Client: My target is a response regulator from Nitrospirota.

Target sequence: MKKILIADDEVPIRLLIHSTLESEEYHIIESENGPDTVAKCLEERPDLLILDLMMPGISGEEVCKKVRSDLRTKAIPIIILTGRGKLSENEAKSFDANVYLTKPFSPLELLDCVSKILTRKK

Starting minibinder: MSEEEFERFLEAAREYLEYMRRLFKEEGDESEEEEEEARKIADEIIIIARRKYERYRRRRRRRQ

A model of the two together, with the target as the first chain:
Amino acid sequence: MKKILIADDEVPIRLLIHSTLESEEYHIIESENGPDTVAKCLEERPDLLILDLMMPGISGEEVCKKVRSDLRTKAIPIIILTGRGKLSENEAKSFDANVYLTKPFSPLELLDCVSKILTRKK
Amino acid sequence: MSEEEFERFLEAAREYLEYMRRLFKEEGDESEEEEEEARKIADEIIIIARRKYERYRRRRRRRQ
């Protein structure tokens, strides 16, 4: 069973992602702020992080950098969610994320990305 | 259980579509292209809802 952490402070986004991915194959964990996201990556060691860059407090950018800088979490695949035109190509490359989706995102595309990432990762 | 999963998805989808409409209004990006994109996402939600419902029916027939 694969563990997926959803980090987004916007309730409609979290609810849609959670309900879209909900299955017997995935265990879903949620976070609504940056510090909690970093803590849960360390505590729960998810197999996938879905990360919103637009969270209040510690930004998603900083969360991604913290996850990538720690040996315990740096290998966790990351799907980044961002608003249209809010992330430059240089910023995207600096995060070393596996997939980038713009909001509003396609739920079918999200499902496909999650399946492909988790099928590769053991 | 699976019936509850289906109902949760439908409610989450409704809230998401409302969120999308607010987002487009507030940003002043109500173009024909954005309405088409929203329509495509709504169609995808229907597809996903049907898949979840069919899985629920198959699981109930198998489990008892």

Consultant: The structures are predicted, and every verdict on binding is computed from them rather than measured.

Client: What happens if the binder takes Glu5 to Asn, Ala12 to His and Tyr19 to Asn?

Consultant: Glu5 lies against the target's like-charged Glu22, and Ala12 against its Leu15. Tyr19 hydrogen-bonds to target Glu10 and covers Pro12 and Ile13. The mutant ranks lower, with no reliable binding arrangement, so the start remains the working design. Losing the ring at 19 may matter, but the swaps can't be separated.

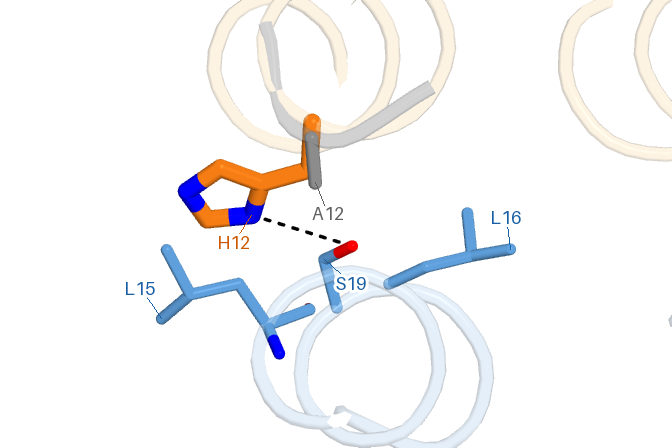
Ala12 to His near target Leu15, Leu16 and Ser19, with the old side chain gray, the new one orange and target residues blue. In every panel, a dashed line is a polar contact in that particular model; the description keeps to bonds found in a majority of the models.

Client: And Ile45 to Leu?

Consultant: Ile45, in the second helix, only grazes target Pro107. Predicted affinity is higher, and this becomes the working design. Leu45 rests properly on the proline, probably because branching farther from the backbone improves its reach. Binder Glu37 also gains a salt bridge to target Arg84.

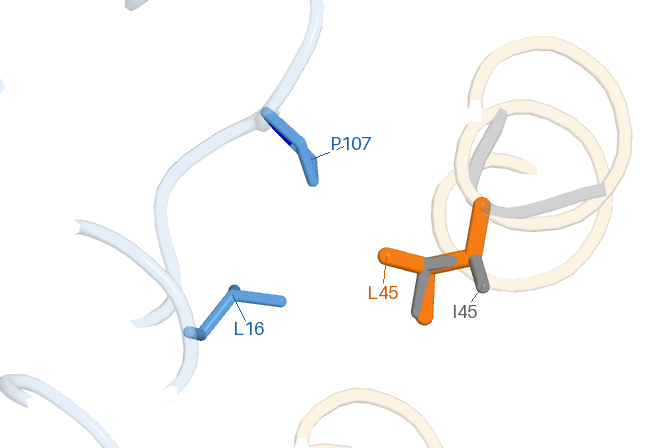
Ile45 to Leu beside target Leu16 and Pro107.

Client: What about Tyr16 to Ile, Phe24 to Met and Ile48 to Leu?

Consultant: Tyr16 sits against target Ile13, Leu16 and Phe105, and hydrogen-bonds to the Phe105 backbone. Phe24 touches target Pro104, while Ile48 meets Pro107, Leu108 and Leu111. This mutant ranks far lower and cannot be placed with confidence. All the new residues are hydrophobic, so shape or the missing tyrosine hydroxyl may be the issue.

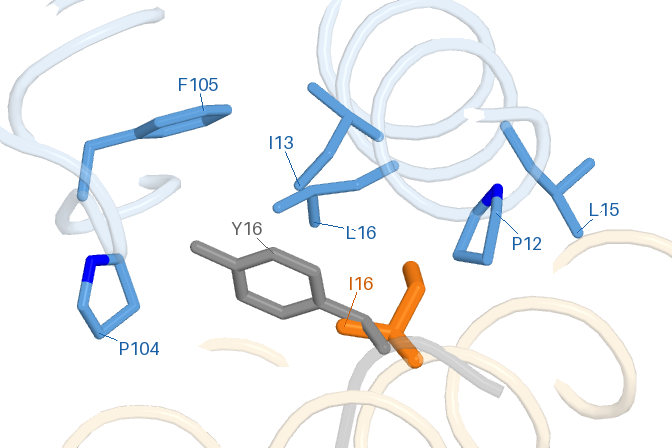
Tyr16 to Ile among target Ile13, Leu16, Pro104 and Phe105.

Client: Suppose I combine Arg22 to Tyr, Glu44 to Tyr and Leu45 to Glu.

Consultant: Binder Arg22 skims target Pro12, and Leu45 leans on Pro107. Glu44 lies along target Pro107 and Leu108, hydrogen-bonding to Ser106 and the Leu108 backbone. Predicted affinity is much lower, and no convincing pose emerges. Displacing that carboxylate and putting charge against a proline could both hurt.

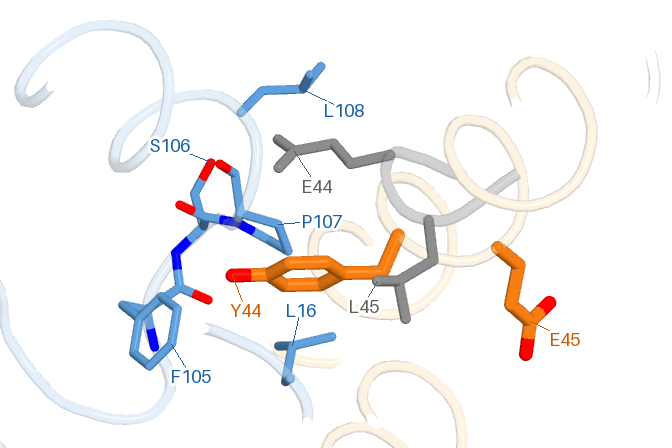
Glu44 to Tyr and Leu45 to Glu, overlaid on the earlier design's pose, near target Ser106, Pro107 and Leu108.

Client: How about Glu15 to Asp with Glu44 to Lys?

Consultant: Glu15 just brushes target Pro12 and Leu15; Glu44 has its hydrogen bonds to Ser106 and Leu108. The pair ranks far lower, leaving the binder's position uncertain. I suspect Lys44, which cannot accept hydrogen bonds where a target helix begins and exposes backbone NH groups, though it isn't tested alone.

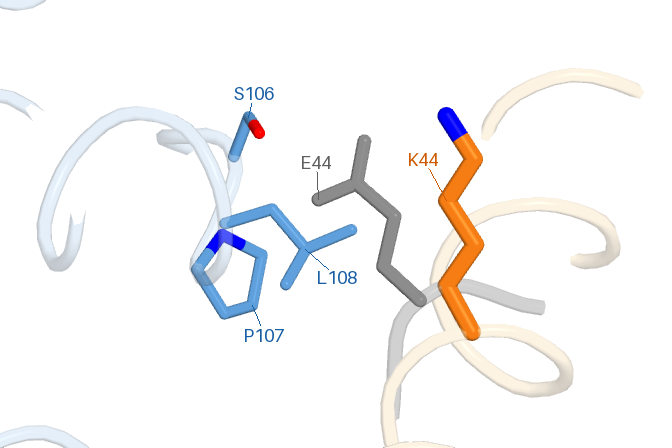
Glu44 to Lys, overlaid on the earlier design's pose, beside target Ser106, Pro107 and Leu108.

Client: What does Glu5 to Gln do?

Consultant: Glu5 presses against target Glu22, acid beside acid. The ranking is about the same, so the working design keeps Glu5. Gln5 holds the contact without the charge, and binder Lys52 gains a hydrogen bond to the target's Thr20 backbone. The repulsion apparently costs little.

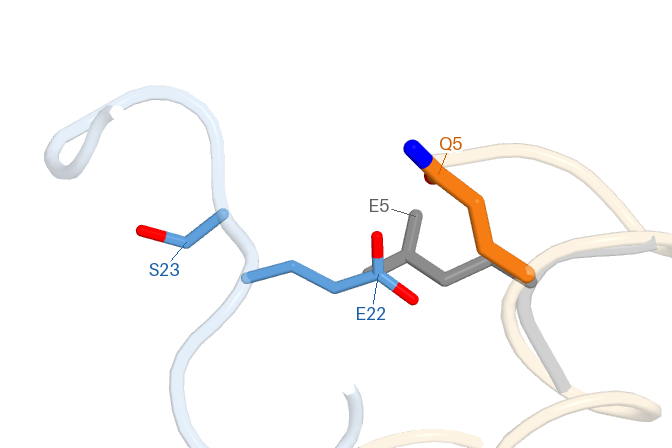
Glu5 to Gln near target Glu22 and Ser23.

Client: Take Tyr19 to Trp, Met20 to Ile and Glu54 to Arg.

Consultant: Tyr19 spans target Glu10, Pro12 and Ile13, Met20 touches Pro104, and Glu54 has no lasting partner. The mutant ranks higher, and all three swaps enter the working design. Trp19 retains the hydrogen bond to Glu10 and the old contacts while extending to target Lys103 and Pro104. Ile20 still meets Pro104, and Arg54 stays free. The larger ring is a plausible cause, though not an isolated one.

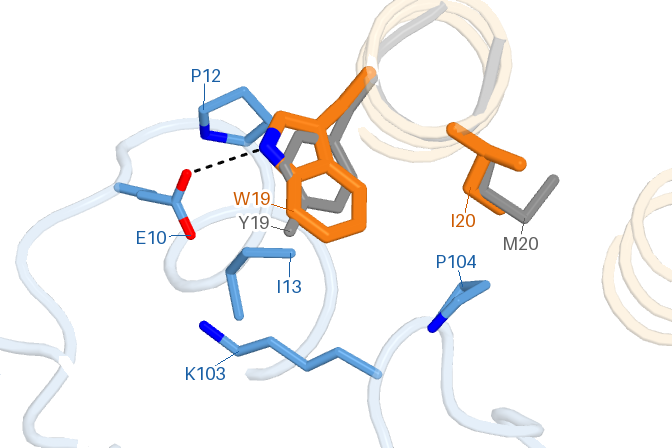
Tyr19 to Trp and Met20 to Ile with target Glu10, Pro12, Ile13, Lys103 and Pro104.

Client: And Met1 to Asn, Glu5 to Leu and Ala12 to Leu?

Consultant: Met1 makes no steady contact, Glu5 touches target Glu22, and Ala12 faces Leu15. Here predicted affinity is far lower. Asn1 and Leu5 find no partner, while Leu12 still touches Leu15. Binder Leu45 reaches target Leu16, but Arg8 loses its salt bridge to target Glu22, and Tyr16 loses its hold on Phe105. Bulk at 12 may shift the first helix.

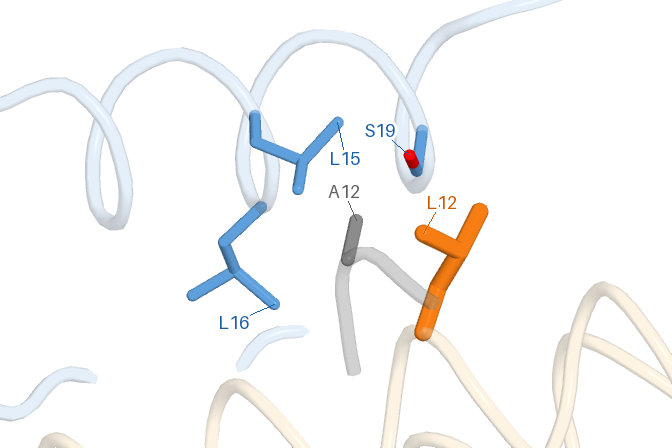
Ala12 to Leu beside target Leu15, Leu16 and Ser19.

Client: What if I pair Tyr16 to His with Ile48 to Val?

Consultant: Tyr16 bridges target Ile13, Leu16 and Phe105, and Ile48 covers Pro107, Leu108 and Leu111. The result ranks much lower. His16 keeps only Leu16, losing the backbone hydrogen bond, and Val48 hardly reaches the two leucines. Binder Leu45 picks up target Leu16, but Ile41 leaves Pro107. Both replacements seem too short to fill this hydrophobic surface.

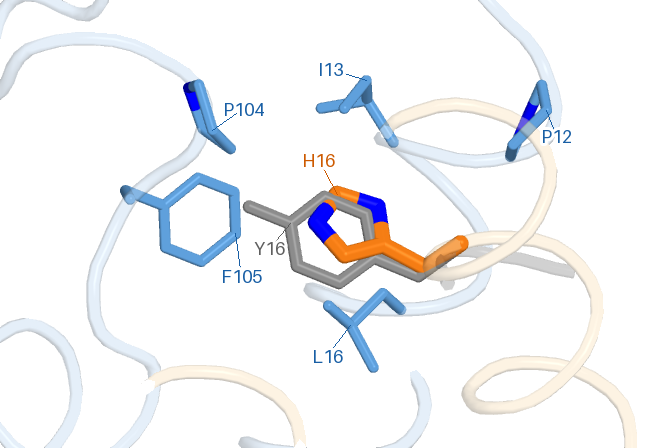
Tyr16 to His among target Ile13, Leu16, Pro104 and Phe105.

Client: How does Ala12 to Asn fare?

Consultant: Ala12 rests on target Leu15. Predicted affinity is essentially unchanged, and Ala12 stays. Asn12 preserves the contact and adds hydrogen bonds to the target's Leu15 backbone and Ser19. These may only repay the cost of taking an amide out of water.

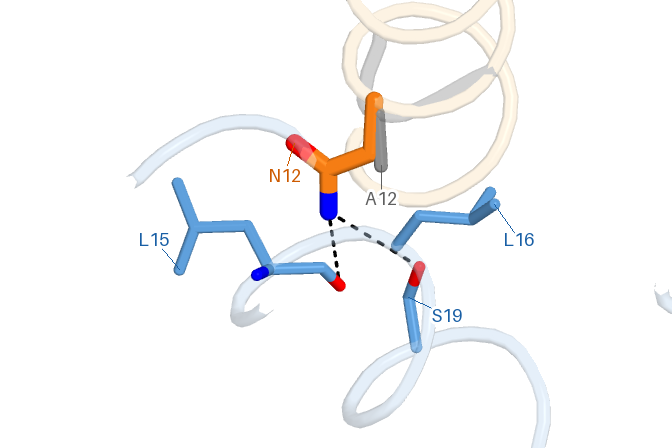
Ala12 to Asn near target Leu15, Leu16 and Ser19.

Client: Consider Phe9 to Trp, Glu44 to Gln and Leu45 to Phe.

Consultant: Phe9 lies on target Ser19 and Thr20, Glu44 grips the Ser106 to Leu108 stretch, and Leu45 meets Pro107. This combination ranks far lower. Trp9 trades Thr20 for Leu16, Phe45 also reaches Leu16, and Gln44 keeps only the Ser106 hydrogen bond. Binder Tyr16, Trp19 and Ile41 lose packing against target Phe105, Pro104 and Pro107, respectively. The bigger rings may wedge the surfaces apart as the hold at 44 loosens.

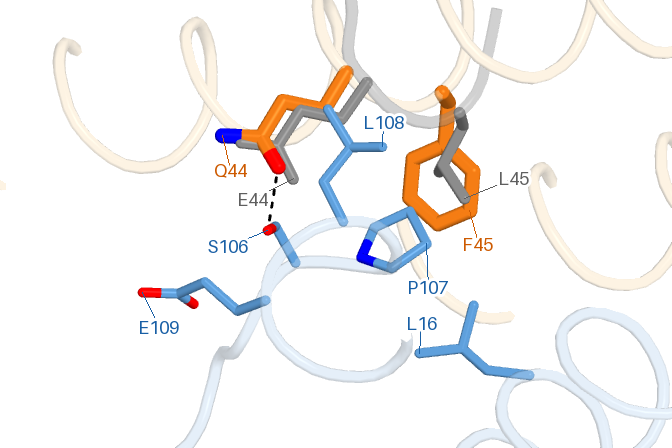
Glu44 to Gln and Leu45 to Phe with target Leu16, Ser106, Pro107 and Leu108.

Client: What of Phe9 to Leu, Tyr16 to His and Lys52 to Gln?

Consultant: Phe9 and Lys52 both touch target Thr20, with Phe9 also on Ser19 and Lys52 hydrogen-bonded to that serine's backbone. Tyr16 holds target Ile13, Leu16 and Phe105. Predicted affinity is much lower, with no dependable pose. Every mutant lacking Tyr16 has fared badly, which implicates it, although other swaps always come along.

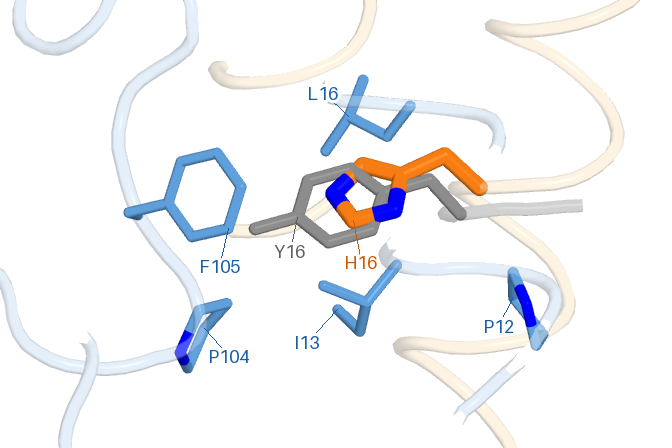
Tyr16 to His near target Pro12, Ile13, Leu16 and Phe105.

Client: And Glu5 to His, Phe24 to Trp and Lys52 to His?

Consultant: Glu5 touches target Glu22, Phe24 now contacts Arg84 as well as Pro104, and Lys52 engages Ser19 and Thr20. The mutant ranks lower. His5 stays on Glu22, but Trp24 loses Arg84, and His52 keeps the Ser19 backbone bond while leaving Thr20. Either loss could contribute.

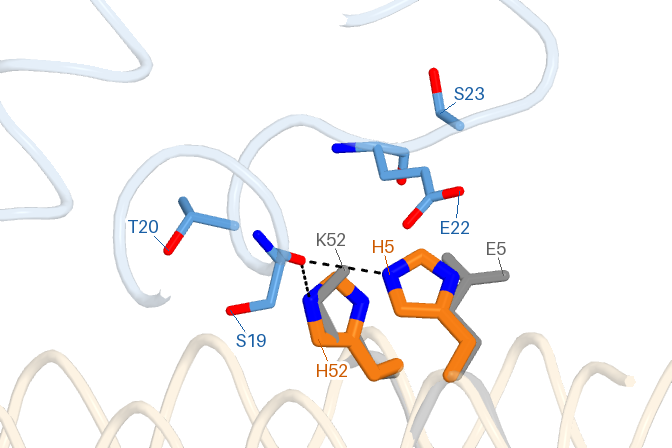
Lys52 to His and Glu5 to His with target Ser19, Thr20, Glu22 and Ser23.

Client: Does Glu34 to Asp matter?

Consultant: Glu34 forms a salt bridge with target Arg84. The ranking barely moves, so Glu34 remains. Asp34 makes the same bridge, suggesting that the flexible arginine accommodates either length.

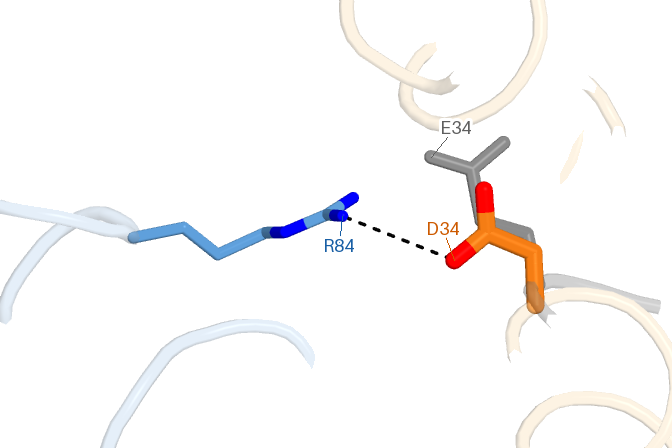
Glu34 to Asp beside target Arg84.

Client: What about Glu5 to Gln together with Arg55 to Leu?

Consultant: Glu5 still sits by target Glu22, and Arg55 has no regular contact. Predicted affinity is higher, and the working design takes both. Gln5 touches Glu22, while Leu55 remains off the interface. Gln5 alone changed little in an earlier background, so Leu55 or the combination may be responsible; the contacts don't show how.

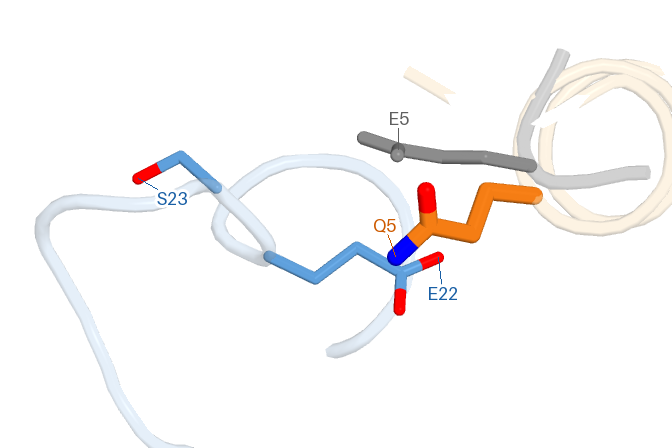
Glu5 to Gln next to target Glu22 and Ser23.

Client: And Glu15 to Gly, Arg57 to Met and Arg59 to Ala?

Consultant: Glu15 grazes target Pro12, and neither arginine has a steady partner. This mutant ranks higher and becomes the working design. Gly15 also only brushes Pro12, and Met57 and Ala59 make no lasting contact, so the interface leaves the gain unexplained.

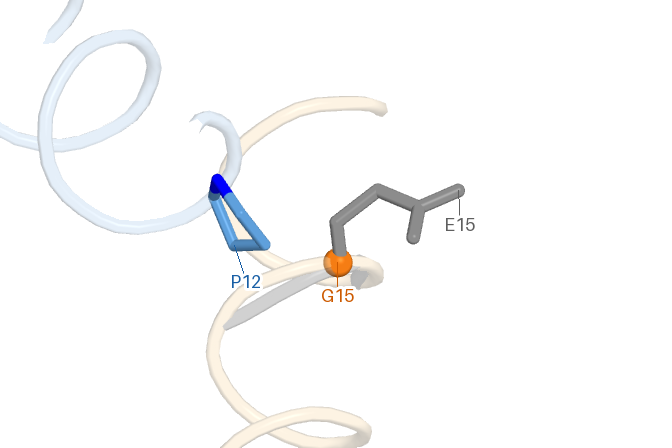
Glu15 to Gly near target Pro12.

Client: Which design is best overall?

Consultant: That one, which ranks far higher than the start and has a confidently predicted interface. It carries Gln5, Gly15, Trp19, Ile20, Leu45, Arg54, Leu55, Met57 and Ala59.

Final sequence: MSEEQFERFLEAARGYLEWIRRLFKEEGDESEEEEEEARKIADELIIIARRKYRLYMRARRRRQ

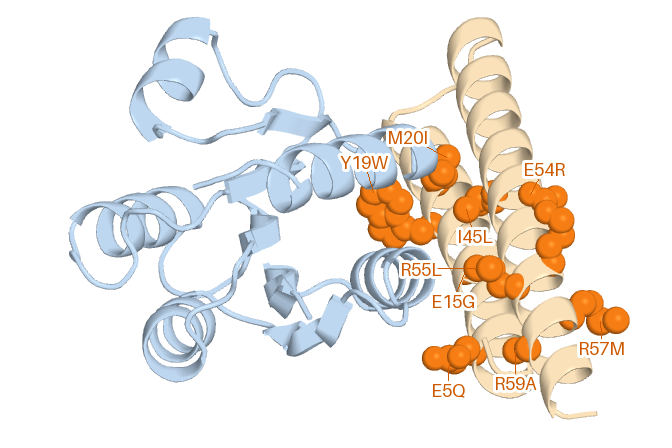
The whole final complex, with the target pale blue, the binder pale orange and side chains that differ from the start as orange spheres.

Client: So what does this target want from a binder?

Consultant: The predictions favor a closely fitted hydrophobic center. On the first helix, Tyr16 covers target Ile13, Leu16 and Phe105 and bonds to the Phe105 backbone, while Trp19 supplies a broad ring and a hydrogen bond to target Glu10. Binder Phe9 lies on target Ser19 and Thr20, and Ile20 and Phe24 on Pro104. On the second helix, medium-sized aliphatic residues at 41, 45 and 48 suit target Pro107 and its neighbors.

Around that center, the predictions favor Glu44 bonding to target Ser106 and the Leu108 backbone, Arg8 opposite target Glu22, and Lys52 reaching the target backbone at Ser19 and Thr20. Acidic binder residues at 27 and 34 pair with target Arg84. Position 5 accepts Glu or Gln, and position 12 Ala or Asn.

They argue against replacing Tyr16 or Glu44, shrinking 19 or 48, putting Leu or His at 12, and placing charge or a ring at 45. Those warnings come from combined swaps, so each is an inference.